The target is a LytTR family transcriptional regulator from Clostridia.

Target sequence: MSKIYGSHSDFETKLLCRDEFIKVHRSYIVNMSYIQELGSKELLTYARQKVPISRLLSGQVRDAYMQYLFVEKGMV

Starting nanobody, numbered sequentially along the chain: QVQLQESGGGLVQPGGSLRLSCTASESFSNFIFMGWYRQISGKERELVARIDFRTNRLDYSDSVKGRFTITRDNTKNTVYLQMNSLKRGDTAVYYCNALRDRGDTLRFIWGQGTQVTVSS

In silico complex, binder last:
């Protein structure tokens, strides 16, 4: 399963229907199980990739990540 | 850099007990939760037990409810997993895990793992 996708892909609608994916930037969708560190302006993946987070989405992303970790599972 | 150190794994007979320990290199004041995952050979890591430090709620997977108990000792920065009535299916590498919040950054931290083997 891919970890990071461009948000302009034909896959965007299919990815966002799944619980583990979240749009973090106009250009990026991320699998939340792949996130090692979540900051306000960027996140770090377990593969040491930095992905920017849109300013307008920052609060939503943090809330969704916390909900993902507590409600569904804390998978890595 | 925060580290988690597991101990207490080993070989035990079915029906036996083990107590795992996980010590953090700092106090729990920056942690949102701490707990245990396991990886059964050939499978993905799964949640076993977790303490939510904000609410004091405990979560257990269905497969371990009634058999495993998670507890903590804040003075030693340590969480424990008491594993009773162990079954062969509990054989796995057990990983300590924590979610650390330092204000604007959330970080998911893992220990190196400790092997638990349930076998006669």
């Amino acid at each position: 399963m891919s970890k990071i996708y461009g948000s302009h892909s034909d896959f965007e609608t299919k990815l966002l229907c799944r619980d583990e994916f979240i749009k973090v930037h106009r250009s990026y969708i991320v699998n939340m199980s792949y996130i090692q560190e979540l900051g306000s302006k960027e996140l770090l993946t377990y593969a040491r990739q930095k992905v920017p987070i849109s300013r307008l989405l920052s609060g939503q992303v943090r809330d969704a990540y916390m909900q993902y970790l507590f409600v569904e599972k804390g998978m890595v | 850099q925060v580290q988690l150190q597991e101990s207490g794994g080993g070989l035990v007979q079915p029906g036996g007990s083990l107590r795992l320990s996980c010590t953090a290199s700092e106090s729990f004041s920056n942690f949102i939760f701490m707990g245990w995952y396991r990886q059964i050979s050939g499978k993905e890591r799964e949640l076993v037990a977790r303490i939510d430090f904000r609410t004091n709620r405990l979560d257990y997977s269905d497969s371990v409810k009634g058999r495993f108990t998670i507890t903590r000792d804040n003075t030693k920065n340590t969480v424990y997993l008491q594993m009773n009535s162990l079954k062969r299916g509990d054989t796995a590498v057990y990983y300590c895990n924590a979610l650390r919040d330092r204000g604007d950054t959330l970080r998911f931290i893992w220990g190196q793992g400790t092997q638990v083997t349930v076998s006669s």

All structures and binding effects here are computed, and would need experiments to confirm them.

Where T105Y is made, the binder's predicted affinity slips. T105, in the binder's CDR3 loop, rests against the target's E37, and tyrosine does the same. The larger ring finds no new partner, though the contacts don't explain why it does worse. The starting design remains the baseline.

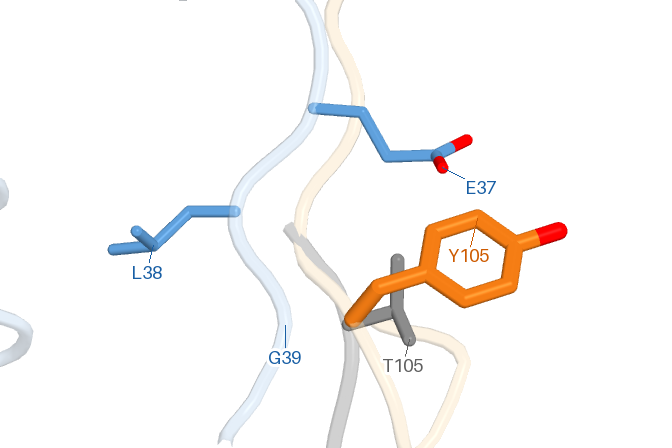
T105Y, with the old side chain in gray, the new one in orange, and target residues E37, L38 and G39 in blue. These views use one predicted model apiece and draw its polar contacts as dashes; the discussion ignores those that don't recur across predictions.

Under L99F, the modelled affinity hardly moves. This CDR3 leucine lies against M66 and L69 on a target helix, and phenylalanine also reaches the target's Y65. Elsewhere, binder L47 picks up target M75, but binder F33 loses target L69 and binder L106 loses target Y65. The gains and losses may cancel, and the baseline keeps leucine.

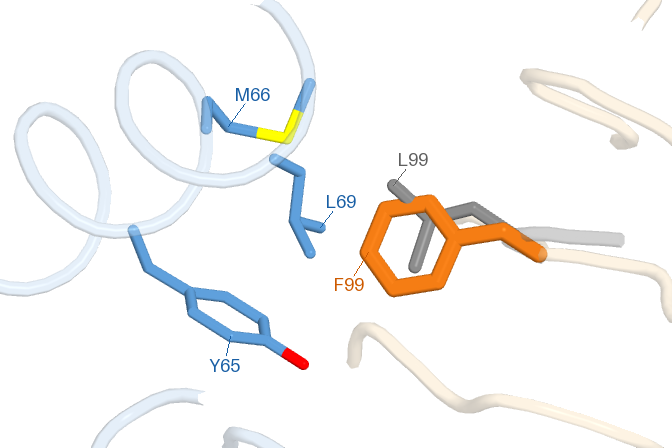
L99F beside target residues Y65, M66 and L69.

Introducing L106A into the binder sharply decreases its predicted affinity. L106, in CDR3, forms a backbone-to-backbone hydrogen bond with target L38 and nestles among the target's L38, R62, Y65 and M66. With alanine, the binder cannot be placed reliably on the target, which suggests that the leucine is a hydrophobic anchor. The candidate is dropped.

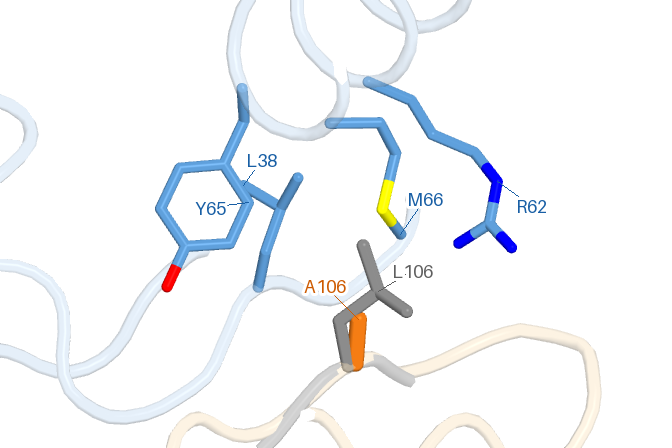
L106A among target residues L38, R62, Y65 and M66.

Introducing L99V lowers the binder's computed affinity for the target. The binder settles into a different pose, with valine against target F70 instead of M66 and L69. A shorter side chain may be unable to span the gap that leucine and phenylalanine both bridge. Leucine stays.

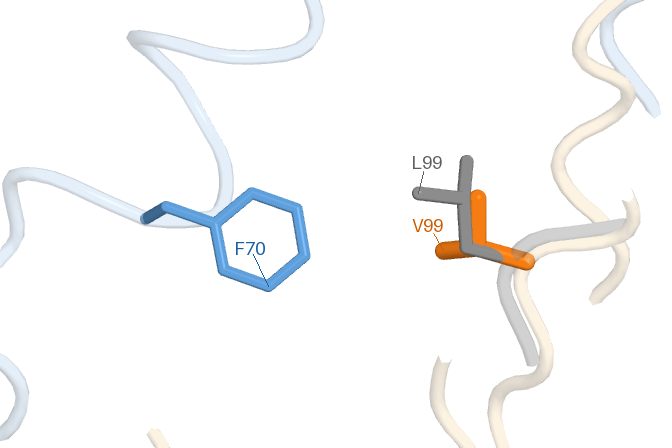
L99V near target F70, with the old binder laid onto the new pose.

Where L99A is made, predicted affinity falls. Leucine's contacts with target M66 and L69 give way to a model with no dependable binding arrangement. Taken with valine and phenylalanine, this suggests that binder position 99 needs at least leucine's reach, and the baseline is unchanged.

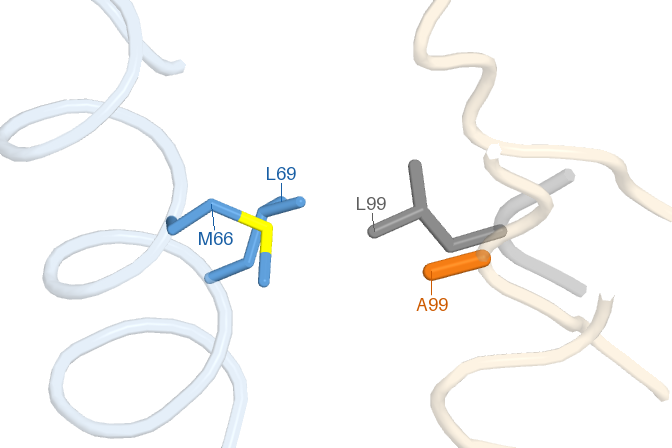
L99A with target residues M66 and L69.

Under D104G, the binder's predicted affinity moves upward. The CDR3 aspartate makes a backbone-to-backbone hydrogen bond with target S40, whereas glycine's backbone bonds to target R62. Binder T105 also gains contact with target G39, and the backbone of binder F108 gains a hydrogen bond to target Y46. Glycine allows backbone angles that other residues resist, so it may let the loop fit more closely. This candidate becomes the baseline.

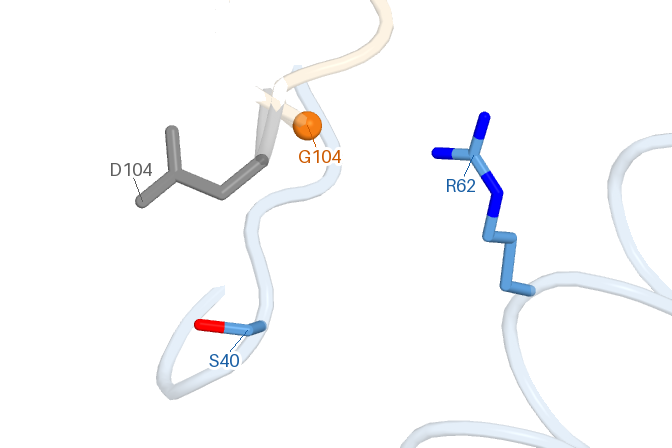
D104G with target residues S40 and R62.

Introducing D59G leaves the expected affinity about the same. The aspartate, in CDR2, has no lasting contact with the target, and glycine only grazes target M75. The position seems too peripheral for this change to matter, and the replacement is not kept.

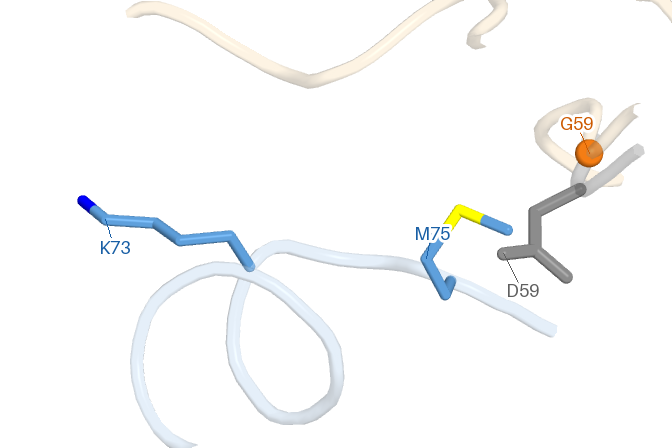
D59G near target residues K73 and M75.

Introducing F33Y greatly lowers the binder's predicted affinity. F33, in CDR1, sits against the target's L69 and F70, while tyrosine holds only F70. The two side chains differ by just a hydroxyl, which may be too polar or too awkwardly placed for this greasy patch. The baseline retains phenylalanine.

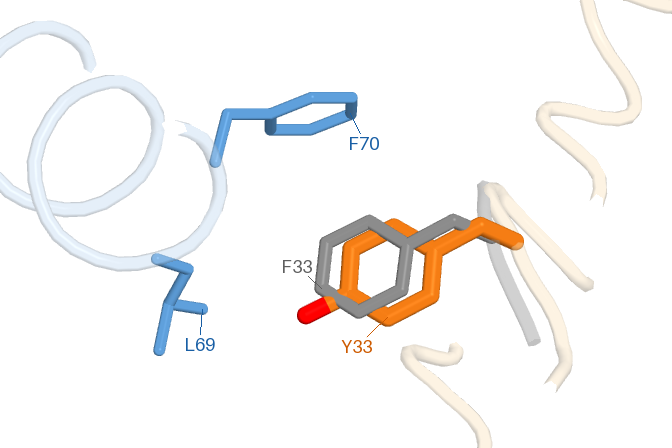
F33Y beside target residues L69 and F70.

Where R50F is made, modelled affinity drops steeply. R50, in CDR2, donates hydrogen bonds to the backbone of target L69 and F70 and also leans on F70. Phenylalanine cannot make those bonds and touches target M75 instead. New contacts from binder F33 to target M75 and from binder R107 to target Q36 apparently fail to compensate, so arginine stays.

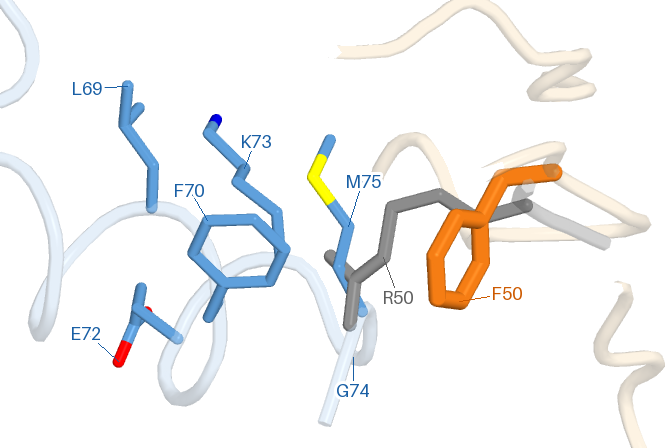
R50F with target residues L69, F70 and E72 through M75.

Under R50I, the computed affinity moves far downward. Isoleucine also trades arginine's hydrogen bonds for contact with target M75, and the same new contacts appear at binder F33 and R107. Two differently shaped hydrophobic residues give the same result, pointing to the lost polar bonds as a likely cause. This candidate is set aside too.

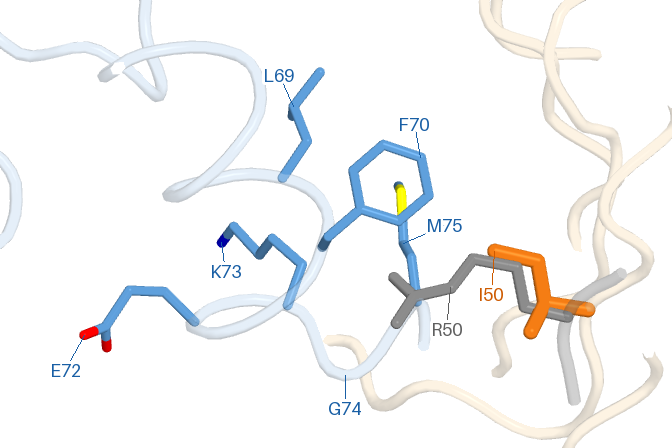
R50I with target residues L69, F70 and E72 through M75.

Introducing I32M into the binder decreases its predicted affinity. Both residues at this CDR1 position touch target M66, so the contacts offer no clear reason. Flexible methionine may simply cost more to hold in place than branched isoleucine, which the baseline keeps.

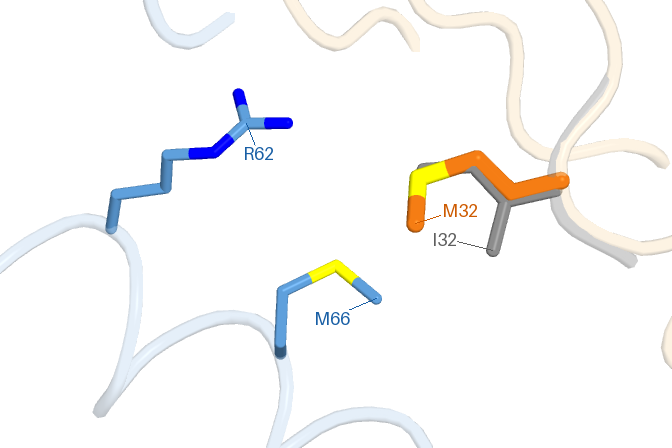
I32M near target residues R62 and M66.

Introducing F33L lowers the expected affinity, though by less than tyrosine does. Leucine keeps target F70 but loses L69, and the backbone of binder F108 loses its hydrogen bond to target Y46. Since both replacements give up target L69, a plain phenyl ring seems best suited to covering both helix residues. Binder F33 stays.

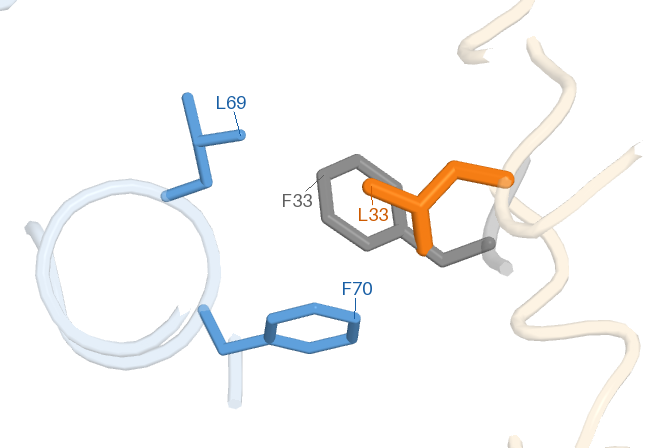
F33L beside target residues L69 and F70.

Where R50K is made, the binder's predicted affinity declines. Lysine still lies against target F70 and bonds to its backbone, but the bond to target L69 is gone. The penalty is smaller than with the hydrophobic replacements, which fits the idea that arginine's broad head group bridges backbone carbonyls in a way lysine only partly copies. The baseline stands.

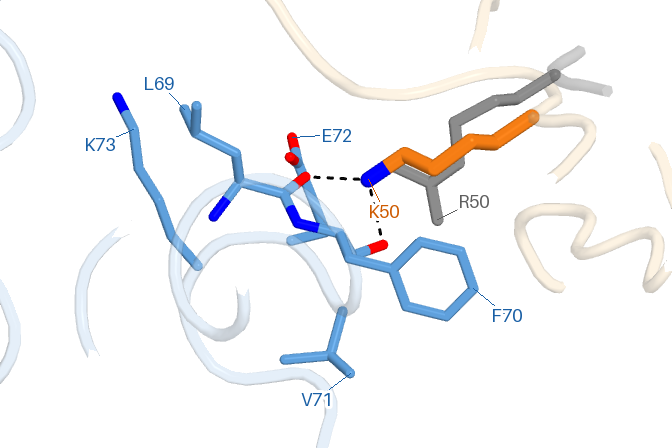
R50K with target residues L69 through K73.

Under D101R, modelled affinity moves sharply downward. D101, in CDR3, forms a salt bridge with target R62, and arginine puts a positive charge beside that positive residue. The hydrogen bond from binder F108's backbone to target Y46 also disappears. Turning attraction into repulsion is the likely problem, and aspartate is retained.

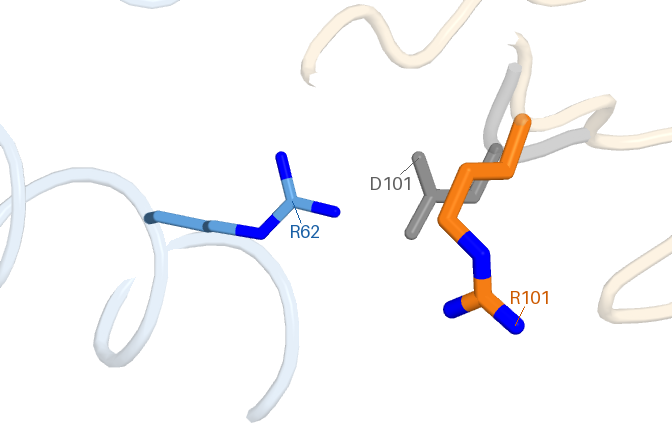
D101R next to target residue R62.

Introducing R57S leaves the predicted affinity essentially unchanged. Neither residue at this CDR2 position makes a persistent contact with the target, so there is probably little to gain or lose. The replacement is not carried forward.

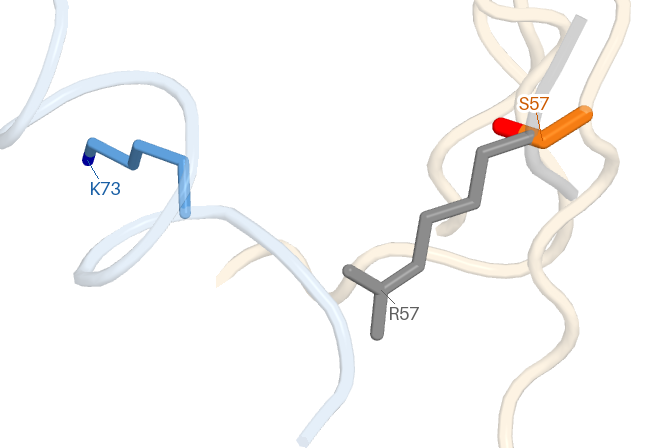
R57S near target residue K73.

Introducing F108N into the binder raises its predicted affinity for the target. Both residues use their backbone in CDR3 to hydrogen bond with the backbone of target Q36 and with target Y46. Asparagine gives up the ring's contact with target L69 and adds no new one, so the contacts don't account for the gain. They do suggest that the backbone matters more here than the ring. F108N joins D104G in the baseline.

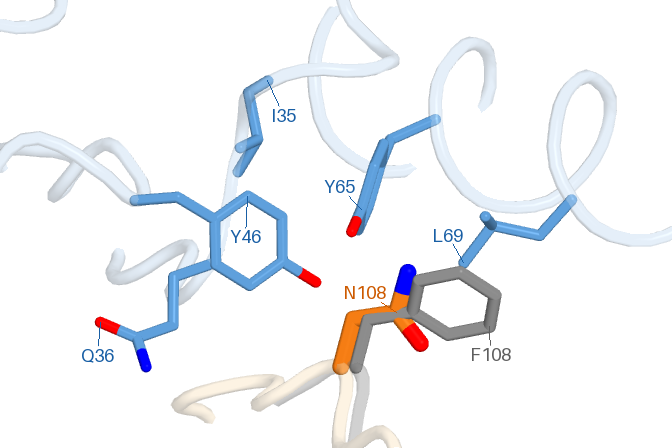
F108N among target residues I35, Q36, Y46, Y65 and L69.

Where R102K is made, the computed affinity is roughly preserved. Although this position lies in CDR3, neither arginine nor lysine engages the target steadily, and the charge is the same. The baseline keeps arginine.

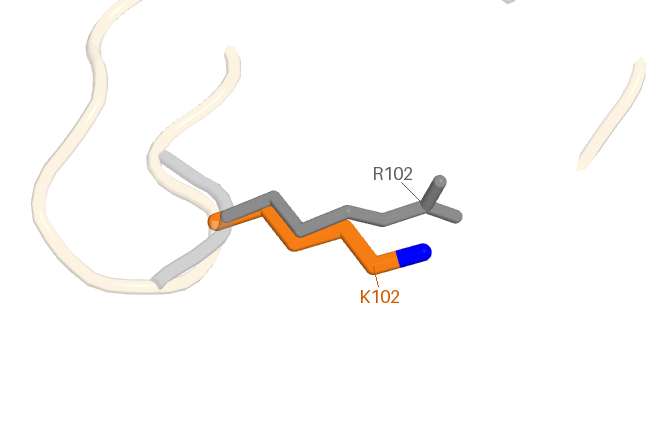
R102K, with no target residue close enough to be drawn.

Under D52N, predicted affinity barely shifts. The CDR2 aspartate rests against target F70, which asparagine only brushes. Binder D59 gains contact with target M75, while binder R50 loses its hydrogen bond to the backbone of target F70. These changes may offset one another, and the candidate is not adopted.

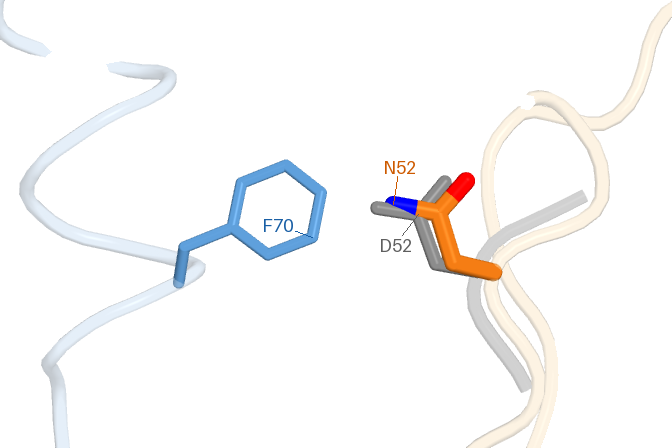
D52N beside target residue F70.

The best design overall is D104G/F108N. It is predicted to bind far better than the starting nanobody, with moderate confidence in the modelled interface.

Final sequence: QVQLQESGGGLVQPGGSLRLSCTASESFSNFIFMGWYRQISGKERELVARIDFRTNRLDYSDSVKGRFTITRDNTKNTVYLQMNSLKRGDTAVYYCNALRDRGGTLRNIWGQGTQVTVSS

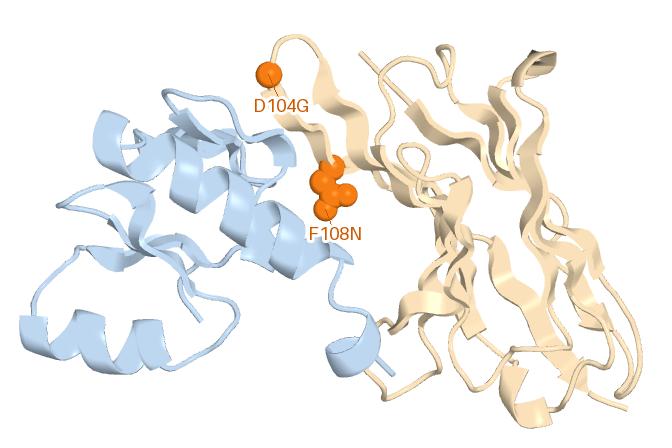
The whole final complex, with the target in pale blue, the binder in pale orange, and the D104G/F108N replacements as orange spheres.

The predictions favor a binder that covers the target's helical patch of Y65, M66, L69 and F70 with well-fitted hydrophobic side chains. On the binder, that means leucine at 106, leucine or phenylalanine at 99, phenylalanine at 33 and isoleucine at 32. They also favor two polar partners: binder R50 for the backbone of target L69 and F70, and the negative charge of binder D101 opposite target R62.

Along the target's Q36 to L38 strand, the models favor backbone pairing through binder positions 106 and 108, with glycine at 104 and asparagine at 108. Binder R107 forms a salt bridge with target E37 and binder W110 engages target Y46, though no candidate tests either position. Binder positions 52, 57, 59 and 102 tolerate the replacements tried, without benefit. The binder changes to avoid, by these predictions, are shrinking 99 or 106, swapping F33 for tyrosine or leucine, removing R50's hydrogen bonds, making 101 positive, and placing methionine at 32 or tyrosine at 105.